The target, an oxidoreductase from Baoshanvirus, poses a mixed chemical problem. The site is largely helical, and its nonpolar side chains lie close to acidic ones, so a binder has to cover a greasy surface while accommodating the charge beside it. The starting design is a 76-residue minibinder that meets this site with two helices. All structures and outcomes here are computed, with no laboratory measurement.

Target sequence: MEELKSLKEVEVEKDSQDNLILFISQNNCGKCTVLEFGIPSYMDALELDIPVAHINIDDLEEGRELAEDYYELTSTPTLIAYKKGEQVGRQNSVEGIQQLDALVKDLGISLS

Starting binder sequence: GDDDDDDFEEFVDFVRNFLEIIKFLLKLLREKDGPGGKERFEKIARKLFKQIEKRVRNDDELEVFLELVKEFLKEI

Predicted starting complex, target first:
Amino acid sequence: MEELKSLKEVEVEKDSQDNLILFISQNNCGKCTVLEFGIPSYMDALELDIPVAHINIDDLEEGRELAEDYYELTSTPTLIAYKKGEQVGRQNSVEGIQQLDALVKDLGISLS
Amino acid sequence: GDDDDDDFEEFVDFVRNFLEIIKFLLKLLREKDGPGGKERFEKIARKLFKQIEKRVRNDDELEVFLELVKEFLKEI
């Protein structure tokens, strides 16, 4: 996972990658902590190398409120899948990696 | 409520969420792989269990962790 600290860095990453999963977290979020380990474990188990960018909205240069507005956040963790910079899937209130698995399918990536 | 009760329930939820990830990974590996998948699953599961163990703060949390793992092992 690539740890990013600004929305500008996220936009650069979206433009540079054919596929991107954005992981949005906040402080004091147990399910976010679980996903920090769960996402790499999922990618390792399935031998996937999909780029994943991680932002914590409490550490973001533009501030928490702007990020909440920009992504229309209602909850964390939130996962967003981008294909060639366009959103193709989103999972709010993520409780497990089943939602990650669904986004990987939304990207059209073959699971071998 | 009591801060200690909130911390304990947060730990229980944390463990449950972690175990669900491990269970889902096992399901995926059983569907994808033959014999080699078990060894890869065990390596990944050990790493994830270590993350839970690092967060155990007291005997009550250890006890509930072991009970939840026991339930998990019956399900798989």

## Design 1: K43R

The first change concerns Lys43, on the binder's second helix, which has no stable contact with the target. K43R is predicted to help binding. Arg43 forms a salt bridge with the target's Asp44, probably because its longer reach and broad guanidinium group suit the carboxylate. This design becomes the running best.

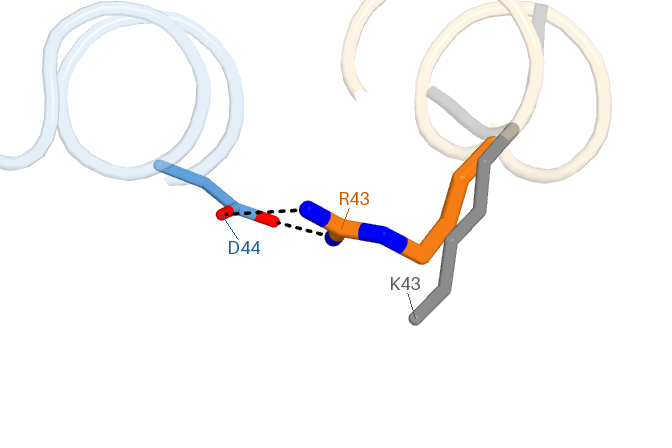
K43R beside the target's Asp44, with the old side chain in gray, the new one in orange and target residues in blue. Each close-up shows one of several predicted models, with close polar atoms joined by dashes; some don't hold up in repeat predictions, and the text doesn't count them.

## Design 2: A45K

The binder's Ala45, also on the second helix, makes no lasting target contact. With A45K, predicted affinity falls. The lysine finds no partner either, so the contacts do not explain the loss, and alanine stays.

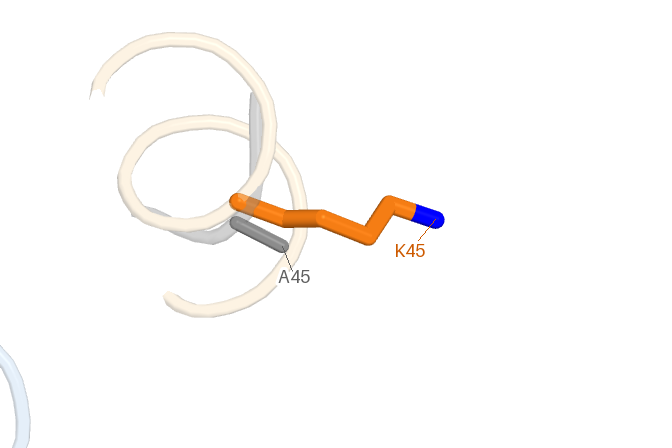
A45K, with no target residue near enough to be drawn.

## Design 3: L25A

Leu25, on the binder's first helix, rests against the target's Ser41, Tyr42 and Ile97. According to the structural model, L25A greatly decreases binding. The complex no longer has a reliable predicted arrangement. A methyl group is presumably too small to fill the space that leucine occupies, and the change is dropped.

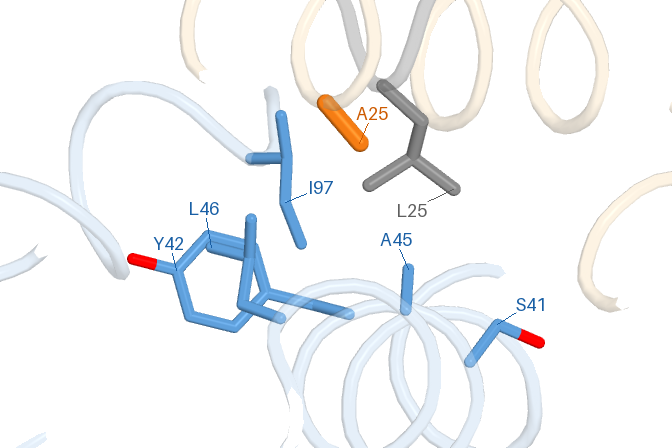
L25A with the target's Ser41, Tyr42, Ala45, Leu46 and Ile97.

## Design 4: L25F

Phenylalanine now replaces the same leucine, which lies against the target's Ser41, Tyr42 and Ile97. The model returns severely impaired binding for L25F, again without a trustworthy placement of the binder. Since both a smaller and a larger nonpolar residue fare badly, this spot appears to need a particular shape. Leucine remains.

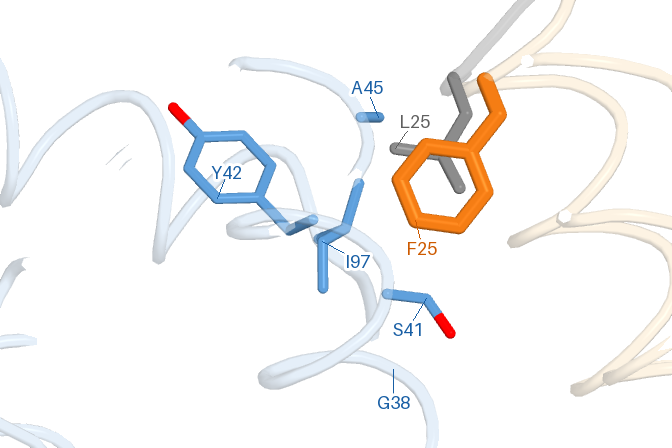
L25F with the target's Gly38, Ser41, Tyr42, Ala45 and Ile97.

## Design 5: L29M

Leu29, on the binder's first helix, touches the target's Ala45. If L29M is introduced, predicted binding is essentially unchanged. Methionine covers the same alanine, suggesting that either nonpolar chain serves. The binder's Arg40 also trades a salt bridge with the target's Glu47 for a hydrogen bond to the backbone of Asp44. The running best stands.

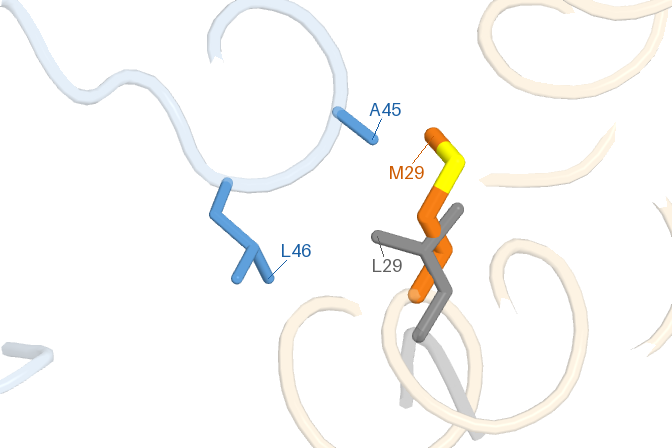
L29M near the target's Ala45 and Leu46.

## Design 6: I21V/L29M

This design changes two residues on the binder's first helix: Ile21, which contacts the target's Val34, Gly38 and Ile97, and Leu29, which contacts Ala45. I21V/L29M is expected to improve binding. Val21 retains only Ile97, while Met29 stays on Ala45. The binder's Lys32 now lies along the target's Glu47, and Arg40 switches partners as in design 5.

Because L29M alone is neutral, the gain points to valine, by itself or in combination with methionine. A shorter side chain may let the helix settle more comfortably by the target's Gly38. Both changes are carried forward.

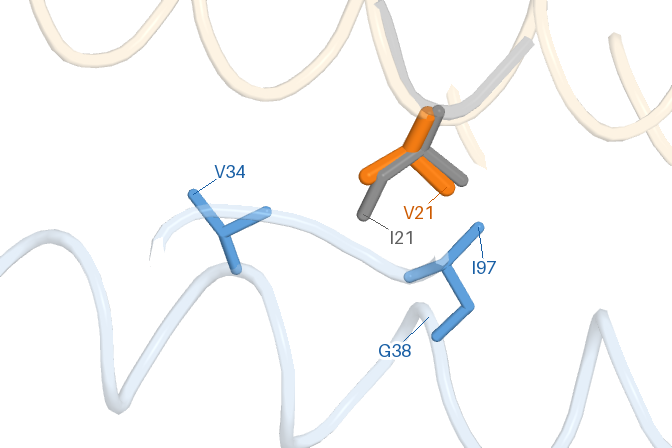
I21V with the target's Val34, Gly38 and Ile97.

## Design 7: L25M

In the new running best, the binder's Leu25 sits against the target's Ser41 and Tyr42. L25M is predicted to hurt binding badly. Methionine keeps Ser41 but loses Tyr42, and the binder's Lys32 no longer lies along the target's Glu47. Even a residue of similar volume does not substitute, which suggests that leucine's branched shape matters. Leu25 is retained.

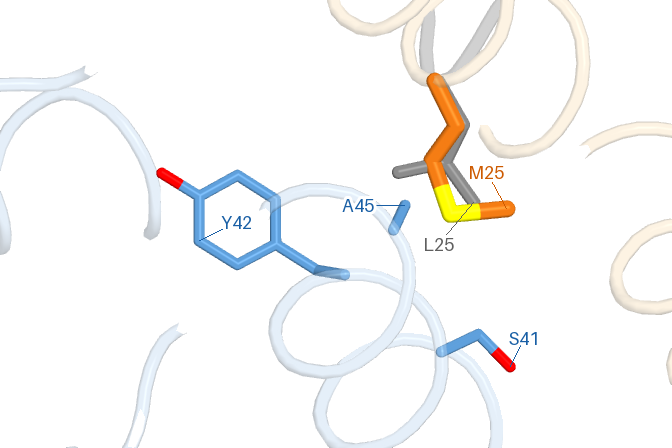
L25M with the target's Ser41, Tyr42 and Ala45.

## Design 8: Q51A

Gln51, on the binder's second helix, leans on the target's Phe37. With Q51A, computed affinity drops. Alanine still touches the ring, and the binder's Arg40 gains contact with the target's Ala45, so the contacts offer no clear cause. The shorter residue may cover Phe37 less fully in this background. Glutamine stays.

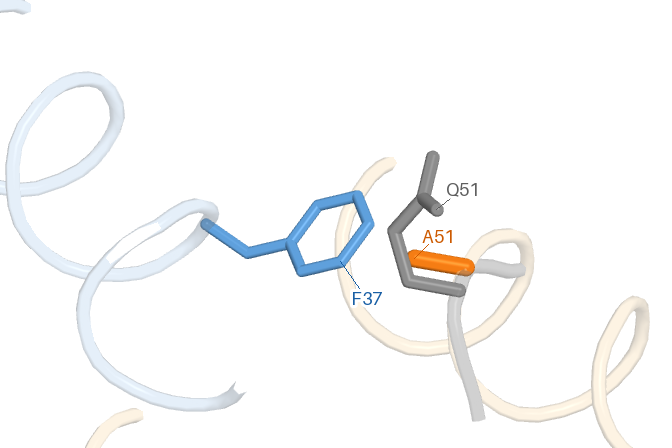
Q51A beside the target's Phe37.

## Design 9: F18M

Phe18, on the binder's first helix, meets the target's Val34 and Phe37. In the structural model, F18M increases binding. Methionine has the same partners, so any advantage probably lies in fit: a flexible thioether chain can adapt to these nonpolar groups more readily than a rigid ring. This design becomes the running best.

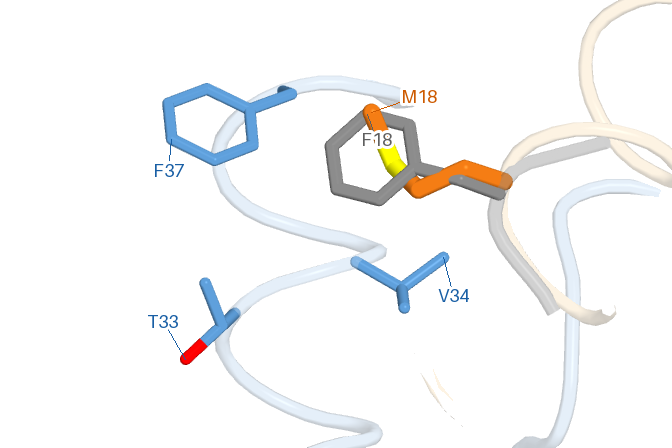
F18M with the target's Thr33, Val34 and Phe37.

## Design 10: K32R

Lys32, near the end of the binder's first helix, touches the target's Leu46 and forms a salt bridge with Glu47. The model's output for K32R is unaltered binding. Arginine preserves both interactions and also lies along Glu47, while the binder's Ile44 gains contact with the target's Ser41. Either long, positive side chain seems adequate, and lysine is kept.

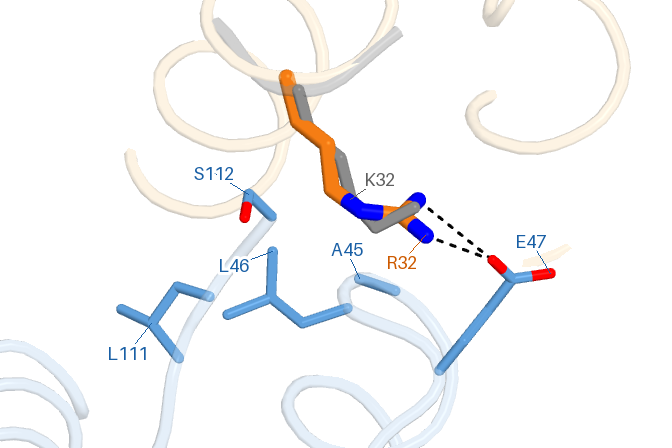
K32R with the target's Ala45, Leu46, Glu47, Leu111 and Ser112.

## Design 11: G34I

Gly34, in the loop between the binder's helices, has no consistent target contact. If G34I is introduced, the prediction is no change in binding. Isoleucine only grazes the target's Ala45 and Leu111. Nearby contacts rearrange, with the binder's Lys32 losing its salt bridge to the target's Glu47 and Arg40 gaining one to Asp44. Gains and losses may cancel, and glycine remains.

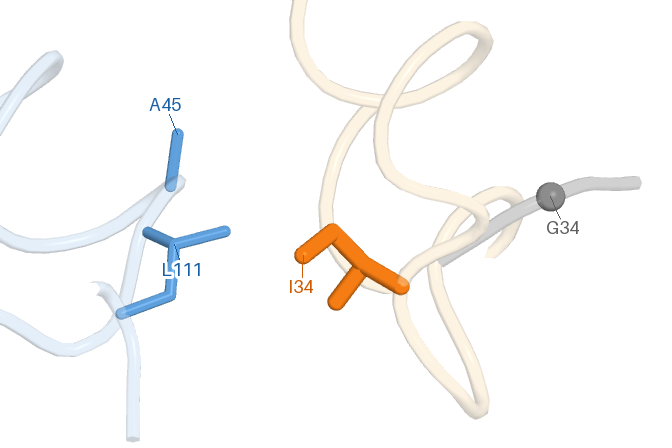
G34I near the target's Ala45 and Leu111, with the old binder superimposed on the new pose.

## Design 12: Q51A

The binder's Gln51, still against the target's Phe37, is changed again, now with Met18 present. Here Q51A is expected to leave binding as it is. Alanine again touches Phe37. The contrast with design 8 may reflect Met18, which contacts the same ring and could make the glutamine less important. The change is not adopted.

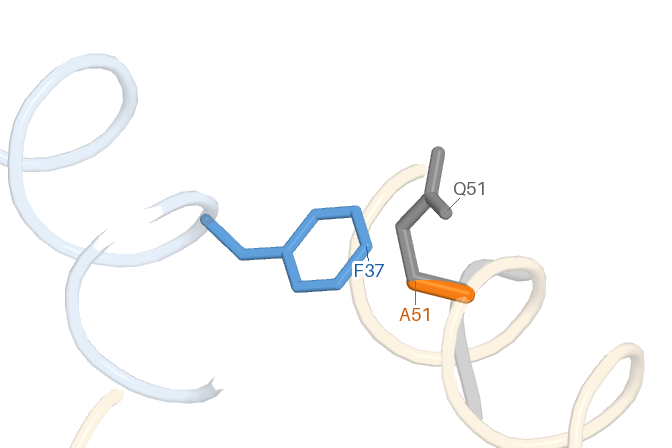
Q51A beside the target's Phe37.

## Design 13: K47Y

Lys47, on the binder's second helix, only brushes the target's Asp44. K47Y makes no appreciable difference to predicted binding. Tyrosine reaches the target's Phe37, but the binder's Arg40 loses its hydrogen bond to the backbone of the target's Asp44, possibly offsetting the aromatic contact. Lysine stays.

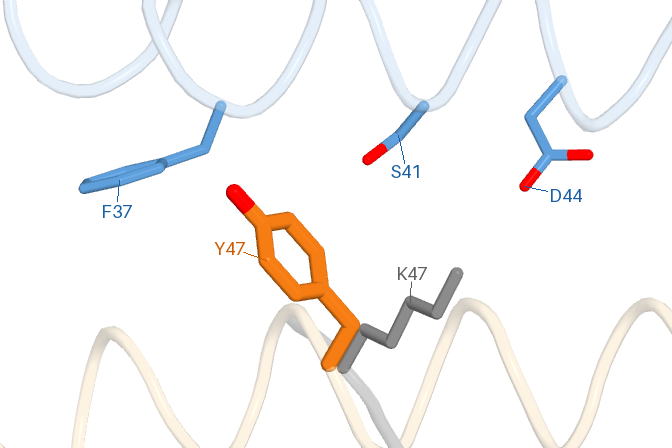
K47Y with the target's Phe37, Ser41 and Asp44.

## Design 14: L28H

Leu28, on the binder's first helix, nestles against the target's Tyr42 and Leu46. With L28H, modelled affinity declines. Histidine keeps only Leu46, and among other shifts the binder's Val21 and Leu25 both lose the target's Ile97. A flat, polar ring probably fits this nonpolar patch poorly and disturbs its neighbors. The change is discarded.

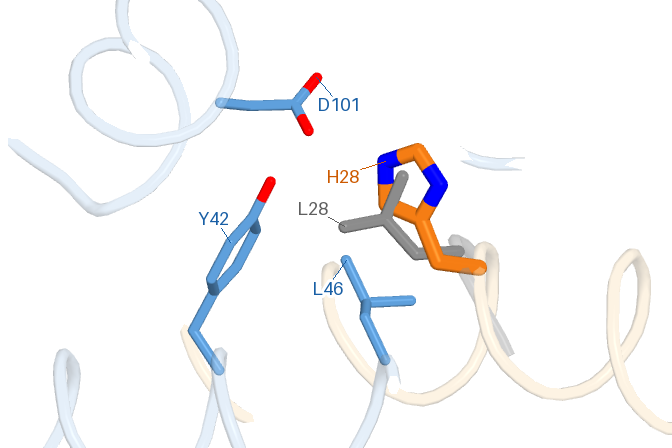
L28H with the target's Tyr42, Leu46 and Asp101.

## Design 15: L28Y

Tyrosine next replaces the binder's Leu28, the partner of the target's Tyr42 and Leu46. According to the model, L28Y decreases binding. The new ring touches the target's Leu46, Asp101 and Leu111 and hydrogen-bonds to Asp101. Like histidine, however, it loses Tyr42, and the binder's Lys32 leaves Leu46. The added contacts apparently cannot make up for leucine's fit, so Leu28 stays.

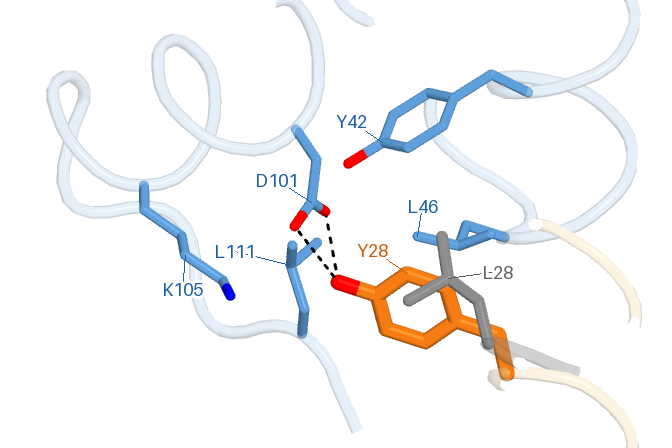
L28Y with the target's Tyr42, Leu46, Asp101, Lys105 and Leu111.

## Design 16: D33G

Asp33 ends the binder's first helix and has no persistent target contact. The computed result for D33G is unaltered binding. Glycine makes no contact either, but the binder's Lys32 releases the target's Leu46 and Glu47, while Arg40 takes up a salt bridge with Glu47. One positive residue may stand in for the other. The running best is unchanged.

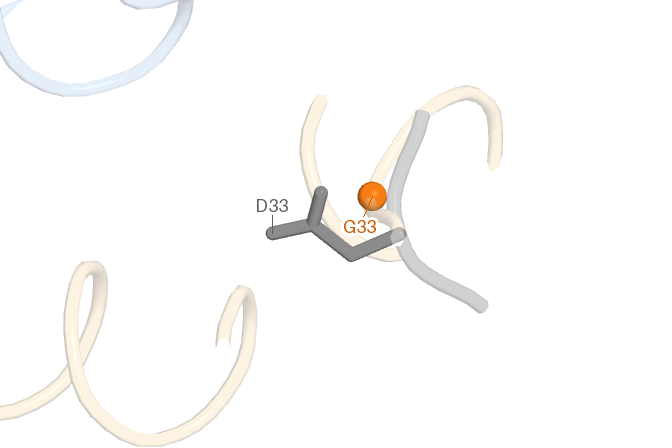
D33G, with no target residue close enough to be shown.

## Design 17: R40K

Arg40, on the binder's second helix, hydrogen-bonds to the backbone of the target's Asp44 and Ala45 and touches Glu47. If R40K is introduced, predicted binding stays about level. Lysine keeps the backbone bonds, contacts Ala45 and forms a salt bridge with Glu47. A positive hydrogen-bond donor of either kind appears sufficient, and arginine is retained.

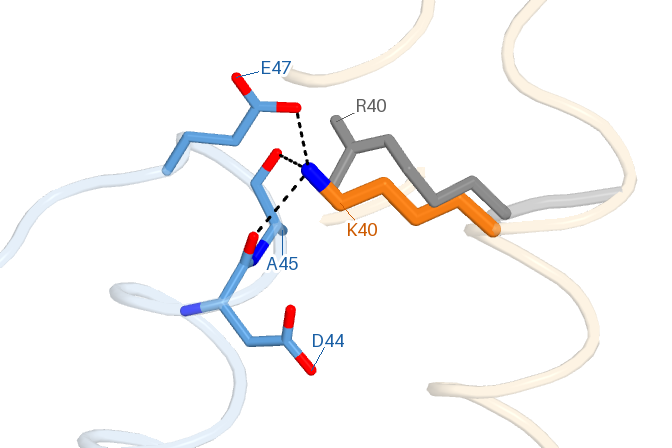
R40K with the target's Asp44, Ala45 and Glu47.

## Design 18: R55S

Arg55, on the binder's second helix, makes only glancing contact with the target's Thr33. R55S is expected to leave binding much the same. Serine has no stable partner on the target, suggesting that this peripheral position contributes little. The change is not kept.

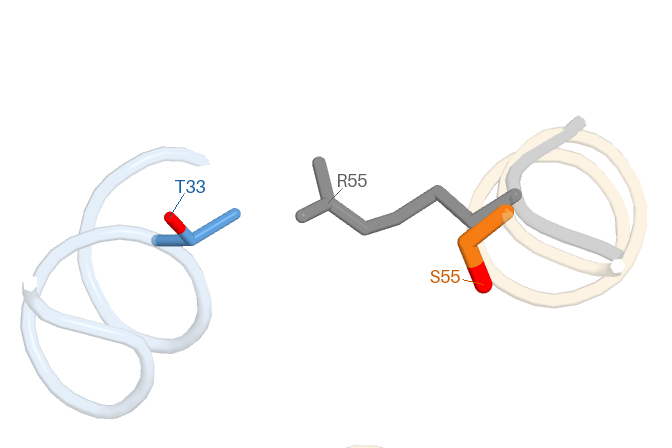
R55S near the target's Thr33.

## What the predictions favor

The best overall is design 9, which carries F18M/I21V/L29M/K43R. It is predicted to bind far better than the starting design, and its interface is modelled with confidence.

Final binder sequence: GDDDDDDFEEFVDFVRNMLEVIKFLLKLMREKDGPGGKERFERIARKLFKQIEKRVRNDDELEVFLELVKEFLKEI

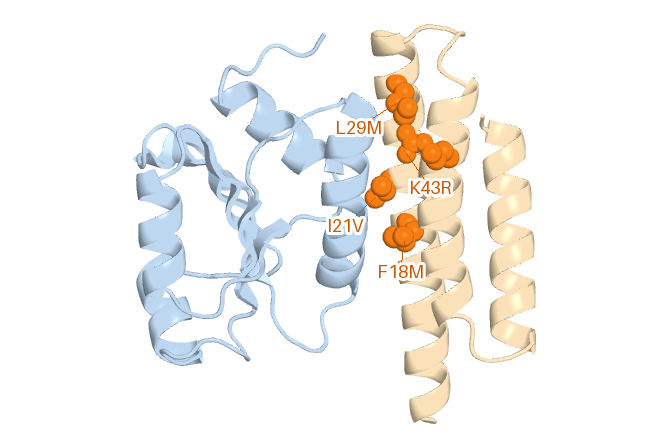
The final complex, with the target in pale blue, the binder in pale orange and side chains that differ from the start as orange spheres.

The predictions favor a closely fitted nonpolar face on the binder's first helix. Leucine is preferred at position 25, against the target's Ser41, Tyr42 and Ile97, and at 28, against Tyr42 and Leu46. Methionine suits position 18, over the target's Val34 and Phe37, and valine suits 21, beside Ile97, at least with Met29 present. The binder's Phe14, Asn17, Phe24, Ile44 and Leu48 also line the interface but are untested.

At the target's acidic edge, the predictions favor arginine at binder position 43 to pair with Asp44. Lysine or arginine serves at 32, facing the target's Glu47, and at 40, facing the backbone of Asp44 and Ala45. On the binder, the changes to avoid are smaller, bulkier or unbranched replacements for Leu25, polar rings at 28 and lysine at 45, while shortening Gln51 is neutral at best.